Design review of a minibinder against a Streptomyces DUF6299 domain-containing protein

The site on this Streptomyces DUF6299 domain-containing protein posed a problem of mixed chemistry. Strands rich in glycine and serine offered little side chain to hold, while hydrophobic residues and arginines lay close by, and one small binder had to accommodate them all. Every structure here was computed, and every verdict on binding came from a prediction about the interface, with nothing measured.

Target sequence: MSLRHVAGAVVGATLLLGAAPAAGASSDPYGRLTIDRIGHLTRGAITLSGTYRCLRSSGPVFVSSSVSQGDPRVRHGVGGSLAVCDGTRHRWTNSAGSYGMYRRGRAHVEATVMELSATGLPLPHFHAVRRQDVTLVRG

Starting binder: DDEYIYIYLYIDKDGNLNLLNVFRAPEDEDIPFVPAPPPEDAELILIIRVKHPDGSVEIYIYIRRRR

Predicted complex (target, then binder):
């Protein structure tokens, strides 16, 4: 039976751009994000790392990362970790289970420093975005 | 050109929003994003889709079922 004209419980809202909650800090001219050139494969996990900087924020900020190898349209999330936007440089480290999905060698990584609005809908504001090849090594 | 931003979130047992992943895509089509798995105690998963440049927002809420 069916039911569902909703594939999944879809709740749609159309929100026109109004006063964005982070309008005063919507641009971060000091945003920085690096991805270490070496990523690590252990028996069951992939670990990516790097540095970031963001000047200030009004809502929670995260470093999110994803990886692909082979087909660039197939992207696997490697996690999102909390970030501190205080104008100084910090390190980030994200890990996720790999379960044999990755091999040593080149992989394409995308990482972001993303703030979510603290009030209303949790809308994104990007402090930095970086895309880069890394080398995955065992250990 | 239109771009979709997919934000995968979950609500933990304390009621806090947590980020699983952000994915960016140029079109609204079946995209094989594989987000990091949420912890076992997360019961609510939110996917927020923001469309650039018009800023329209869609929110998809999924109740995770255990098998």
């Amino acid at each position: 039976m069916s039911l569902r004209h909703v594939a999944g419980a879809v709740v749609g809202a159309t929100l026109l751009l109004g006063a964005a909650p982070a309008a005063g800090a919507s641009s971060d001219p000091y945003g920085r994000l690096t991805i270490d050139r070496i990523g690590h494969l252990t028996r069951g996990a992939i670990t990516l790392s790097g540095t970031y900087r963001c000047l200030r924020s009004s809502g929670p900020v995260f470093v999110s990362s994803s990886v692909s190898q082979g087909d660039p349209r197939v992207r696997h999330g490697v996690g999102g970790s909390l970030a501190v936007c205080d104008g100084t440089r910090h390190r980030w480290t994200n890990s996720a289970g790999s379960y044999g999905m990755y091999r040593r060698g080149r992989a394409h990584v995308e990482a972001t420093v993303m703030e979510l609005s603290a009030t209303g809908l949790p809308l994104p504001h990007f402090h930095a975005v970086r895309r880069q090849d890394v080398t995955l090594v065992r250990g | 050109d239109d771009e979709y931003i997919y934000i995968y979130l979950y609500i933990d047992k304390d009621g806090n929003l947590n980020l699983l992943n952000v994915f960016r895509a140029p079109e609204d089509e079946d995209i094989p994003f594989v987000p990091a798995p949420p912890p076992e105690d997360a019961e609510l998963i939110l996917i927020i889709r923001v469309k650039h440049p018009d800023g329209s927002v869609e929110i998809y809420i999924y109740i995770r079922r255990r098998r």

The first mutant combined Ala25Lys and Ile59Val. Binder Ala25 had no steady partner, and Ile59 rested against target Leu121. The call for the pair was that predicted binding rose sharply, and both swaps were kept. Lys25 found no partner either and Val59 still met Leu121, while binder Leu20 gained a backbone hydrogen bond with target Gly80 and binder Val50 left target Pro124. Better strand pairing may explain the gain, but neither swap could be credited alone.

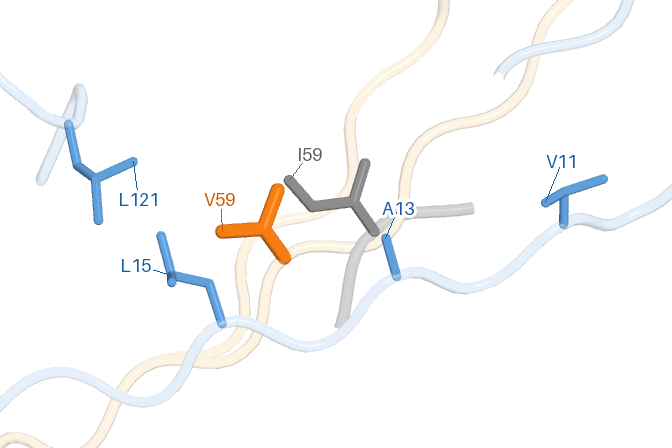
Ile59Val, with the old side chain gray, the new one orange, and target Val11, Ala13, Leu15 and Leu121 blue. The close-ups each come from a single predicted structure, whose polar contacts are dashed; only those that persist from model to model count as bonds in the text.

Val34Gly came with Arg65His. Binder Val34 paired its backbone with target Arg75 and Gly77 and leaned on His76, whereas binder Arg65 only grazed target Ala7. Grafting both onto the best design so far greatly loosened its predicted grip. No reliable bound arrangement emerged, perhaps because glycine left the pairing loop too flexible, though the swaps were not separated.

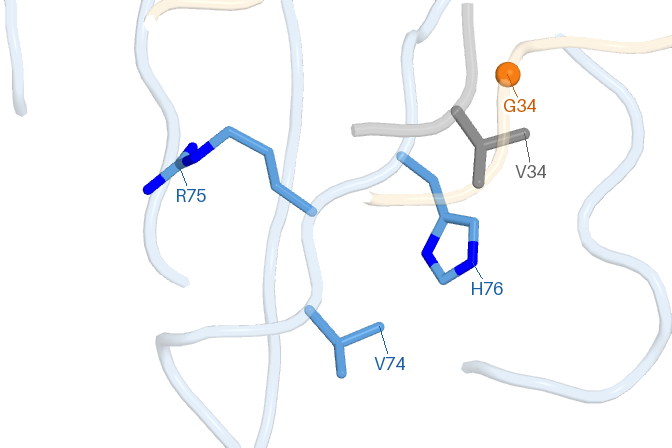
Val34Gly beside target Val74, Arg75 and His76.

Val34Asp alone replaced the same valine next to target His76. With this swap made, modelled binding went down. Aspartate kept the backbone pairing and hydrogen-bonded to His76, and binder Asn21 and Arg24 gained polar contacts. However, binder Leu20 lost its bond with target Gly80, and Asn21 came off target Gly77. The new bonds apparently did not repay the disturbance along the strand.

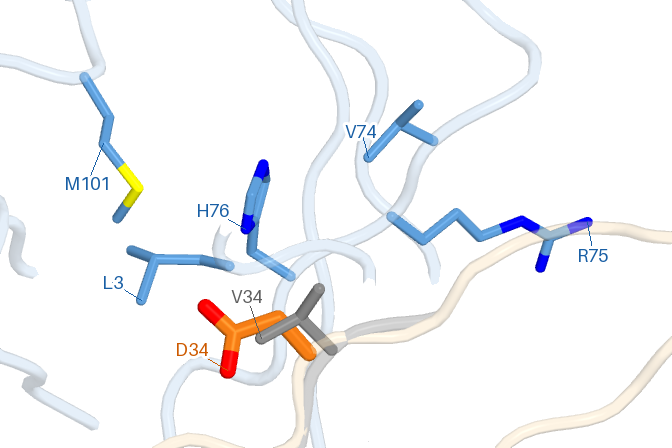
Val34Asp with target Val74, Arg75, His76 and Met101.

Arg24Ser removed a binder arginine that lay against target Phe126, near the like charge of target Arg131. The call was a steep fall in predicted binding. Ser24 made a backbone hydrogen bond to target Arg75, and binder Val50 regained target Pro124, but position 24 no longer reached Phe126. Packing by the long arginine side chain probably outweighed any repulsion.

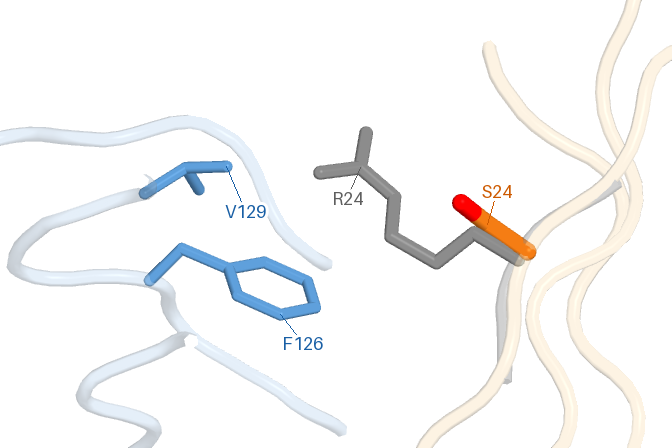
Arg24Ser near target Phe126 and Val129.

Phe33His and Tyr62Arg changed two binder aromatics, the first touching target Arg75 and Gly77, the second target Val10. Adding them to the best design so far improved its computed grip, and both were carried forward. His33 retained Arg75 and Arg62 retained Val10, while binder Phe23 settled onto target Ser66 and Gly77. The smaller histidine may have made room for Phe23, although either swap could have supplied the benefit.

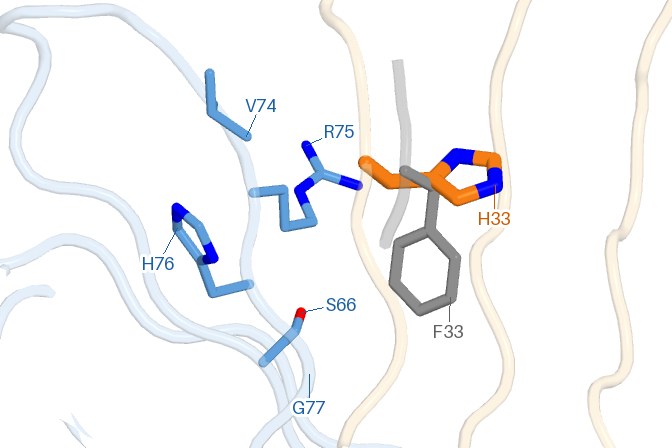
Phe33His with target Ser66, Arg75, His76 and Gly77.

Ile7Phe was paired with Leu20Trp. Binder Ile7 sat among target Met114, Leu116 and Pro124, and binder Leu20 held the backbone bond with target Gly80. Once both were made, expected binding went far down, and the binder could not be placed with confidence. One or both rings plausibly crowded a fit suited to smaller aliphatic side chains.

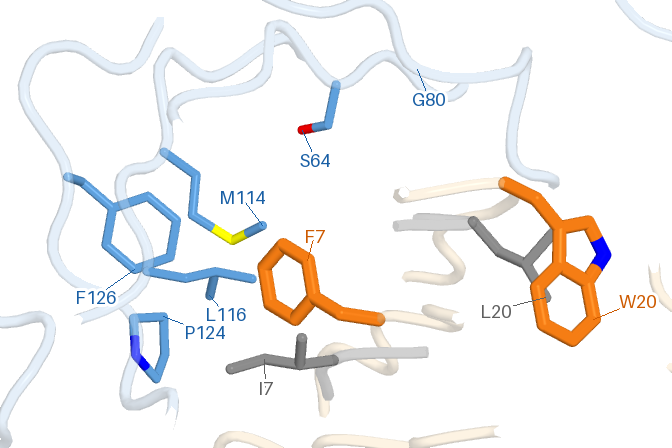
Ile7Phe and Leu20Trp with target Gly80, Met114, Leu116 and Pro124.

Asn21Asp altered a binder amide that hydrogen-bonded to the backbone of target Ser65 and Gly79 and lay over Gly77 and Gly79. The prediction for this swap was much weaker binding. Asp21 kept only the Gly77 contact, and its neighbours Leu20 and Val22 lost their hydrogen bonds to target Gly80 and Ser64, despite some new packing elsewhere. Asparagine can donate hydrogen bonds to backbone carbonyls and a carboxylate cannot, which likely loosened this stretch.

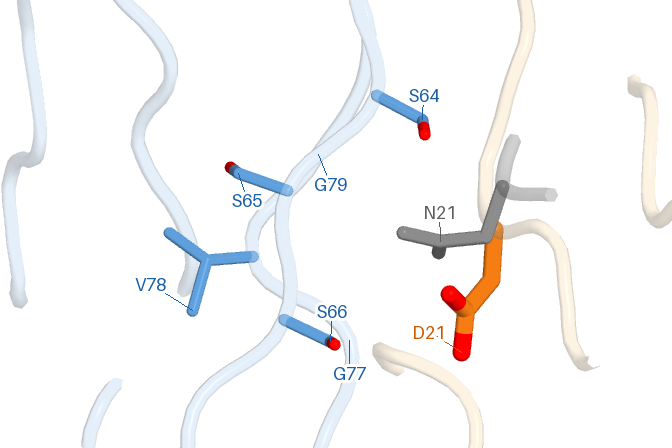
Asn21Asp among target Ser64, Ser65, Gly77 and Gly79.

Leu19Thr and Arg62Phe followed. Binder Leu19 pressed against target Phe62 and Met114, and binder Arg62 against target Val10. Grafted onto the best design so far, they severely weakened its modelled hold, leaving no trustworthy complex to inspect. Short, polar threonine probably covered the hydrophobic patch poorly, but its share of the loss was not isolated.

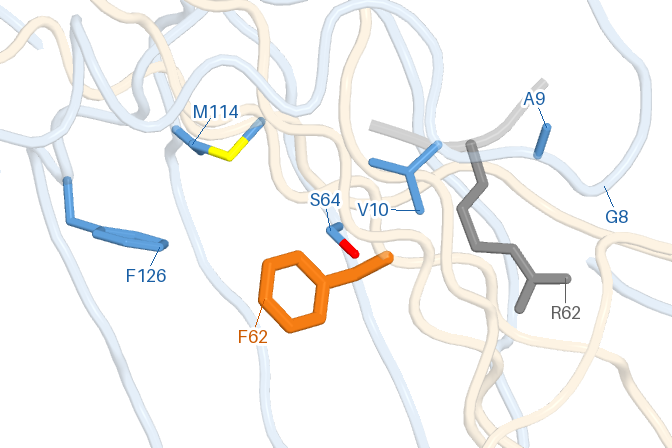
Arg62Phe, laid onto the earlier design's pose, with target Gly8, Ala9 and Val10.

Arg62Phe appeared again with His33Pro, replacing binder residues that touched target Val10 and Arg75 respectively. With these swaps in place, predicted binding went down. Phe62 of the binder only brushed target Val11, and Pro33 hardly reached Arg75. Binder Pro32 lost its backbone bond with Arg75, and binder Val22 its packing against target Ser64. A second consecutive proline may have distorted the loop, though the phenylalanine could also have contributed.

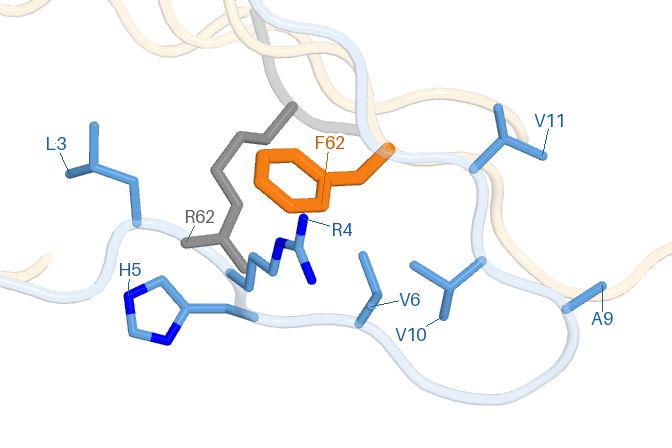
Arg62Phe near target Ala9, Val10 and Val11.

Val22Gly was tried with Ile61Thr. Binder Val22 bonded through its backbone to target Ser64 and nestled against Ser64, Met114 and Phe126, while binder Ile61 skimmed target Val11 and Leu121. The call here was a large drop in computed binding, with no dependable placement. Glycine would remove the packing and destabilize the strand, making it the likelier, though unproven, cause.

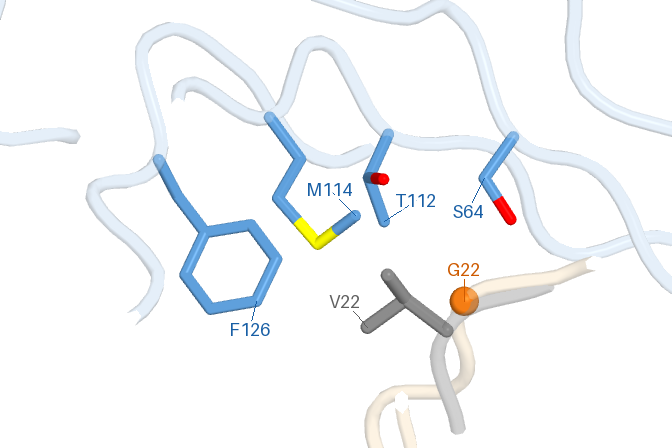
Val22Gly with target Ser64, Thr112, Met114 and Phe126.

Leu19Val shortened the binder leucine that spanned target Phe62 and Met114. Putting it into the best design so far loosened the predicted grip. Valine reached only Phe62, the binder shifted, and its Ile7 and Asn21 lost packing against target Leu116 and Gly79 respectively. Hydrophobicity alone seemed insufficient here without leucine's reach.

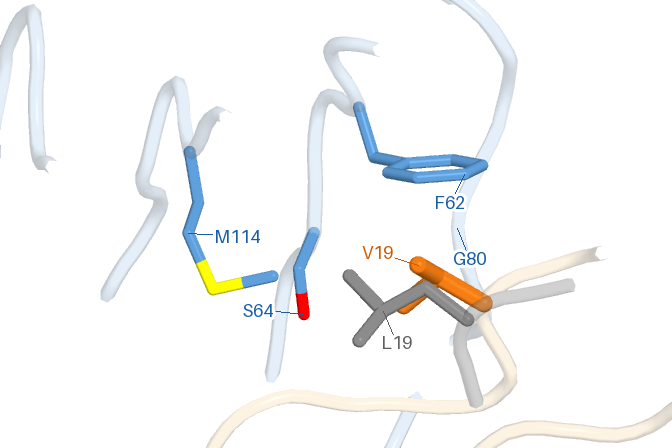
Leu19Val with target Phe62, Ser64, Gly80 and Met114.

Leu9Phe came with Glu43Ala. Binder Leu9 touched target Leu116, and binder Glu43 had no lasting contact. When both were made, modelled binding went down sharply. Phe9 still met Leu116, but binder Ile7 lost it, and binder Asn21 and Arg62 lost packing against target Gly79 and Val10. The ring may have displaced Ile7, although an effect of Glu43Ala on the fold could not be excluded.

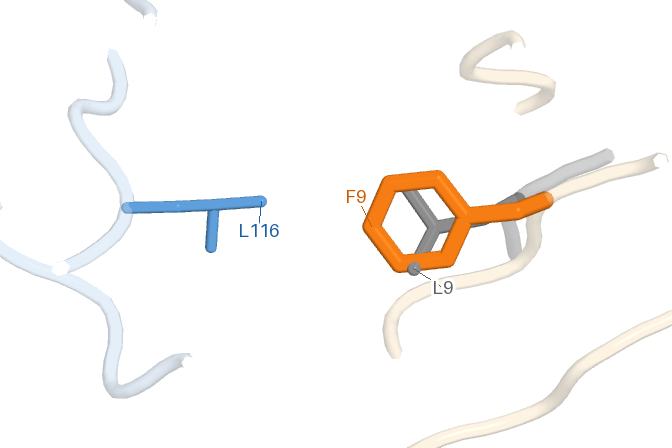
Leu9Phe beside target Leu116.

Leu19Asn and Val34Leu changed the binder leucine on target Phe62 and Met114 and the valine running along target Arg75, His76 and Gly77. The computed verdict was far weaker binding, and the bound geometry was uncertain. A polar amide on a hydrophobic patch would fit the other losses at position 19, but Val34Leu was never tested alone.

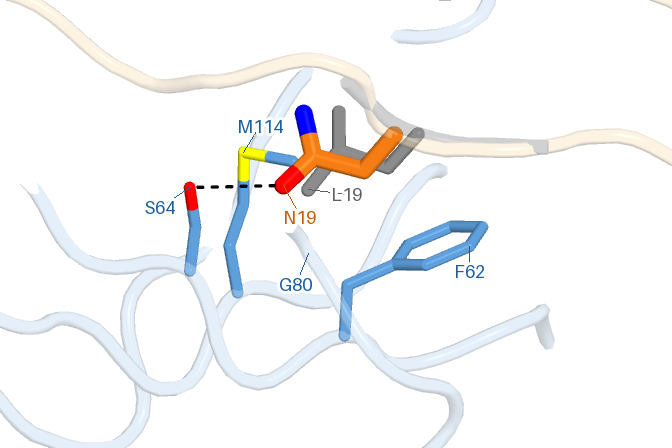
Leu19Asn with target Phe62, Ser64, Gly80 and Met114.

Phe23Ala was combined with Arg62Lys. Binder Phe23 covered target Ser66, Arg75 and Gly77, and binder Arg62 touched target Val10. Grafting them onto the best design so far cost much of its expected grip, and no convincing complex resulted. Since lysine preserved the charge, loss of the broad ring seemed the more probable cause.

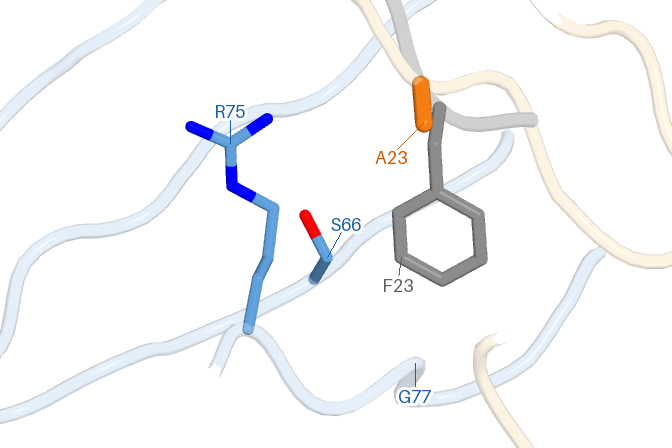
Phe23Ala, laid onto the earlier design's pose, with target Ser66, Arg75 and Gly77.

Ala36Pro changed a binder loop residue in glancing contact with target Gly77, Val78, Gly79 and Ala96. With this swap made, predicted binding went up, and it was kept. Pro36 rested on Gly77, binder Asn21 added hydrogen bonds to target Ser64 and the Val78 backbone, and binder Leu17 reached target Pro122. Proline probably stiffened the loop in a shape that seated the nearby strand better.

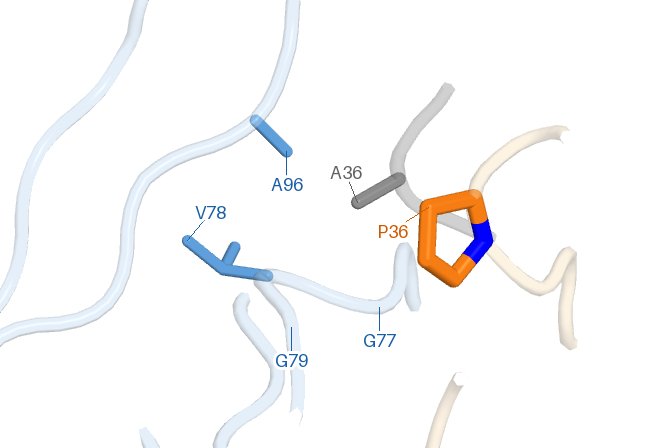
Ala36Pro with target Gly77, Val78, Gly79 and Ala96.

Asn21Asp returned alongside the reversion His33Phe. Binder Asn21 by then bonded to target Ser64 and the backbone of Ser65, Val78 and Gly79, while binder His33 lay on target Arg75. The call was that predicted binding fell a long way. Phe33 regained target Gly77 and binder Arg24 formed a salt bridge with target Glu110, but the binder shifted and lost its backbone bond with target Gly80. Of the amide's hydrogen bonds, Asp21 kept only that to Val78. The earlier single swap pointed to aspartate as the main cause.

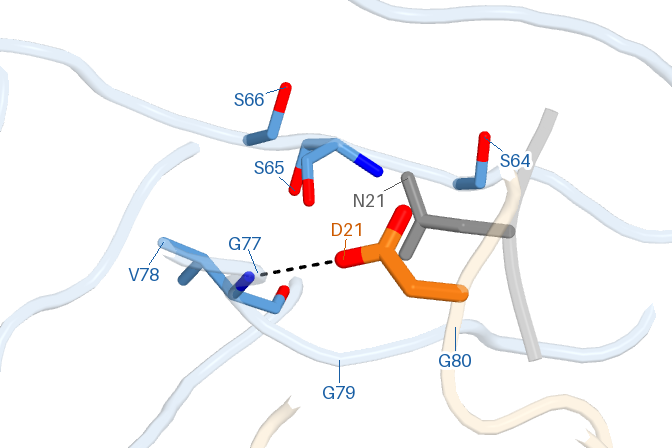
Asn21Asp with target Ser64, Ser65, Val78, Gly79 and Gly80.

The best design overall carried Ala25Lys, Phe33His, Ala36Pro, Ile59Val and Tyr62Arg. It was predicted to bind far better than the start, with a confidently modelled interface.

Final binder: DDEYIYIYLYIDKDGNLNLLNVFRKPEDEDIPHVPPPPPEDAELILIIRVKHPDGSVEVYIRIRRRR

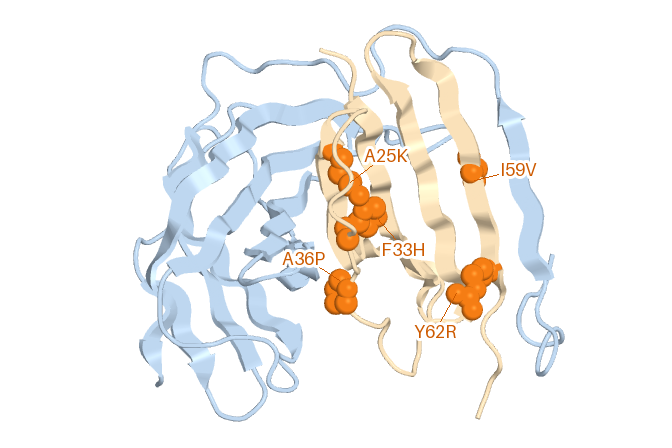
The final complex, with the target pale blue, the binder pale orange and side chains that differ from the start as orange spheres.

The predictions favored an interface built around binder residues 19 to 24. They preferred leucine at 19 to span target Phe62 and Met114, a backbone bond from 20 to target Gly80, a neutral amide at 21 for the target's exposed backbone, and a long side chain at 24 against target Phe126. Paired swaps suggested, less firmly, keeping valine at 22, an aromatic ring at 23 and aliphatic residues at 7, 9 and 20. In the binder loop, they favored valine at 34 along target Arg75 to Gly77, and proline at 36. Binder Val57, Val59 and Ile61 also paired backbones with target Leu17, Leu15 and Ala13 in the final model, though no mutant isolated their value.

The choices to avoid, by these predictions, were aspartate at binder positions 21 and 34, shorter side chains at 19 and 24, and probably glycine in the paired segments or added bulk near target Leu116. New polar contacts did not compensate when the central strand lost its backbone pairing.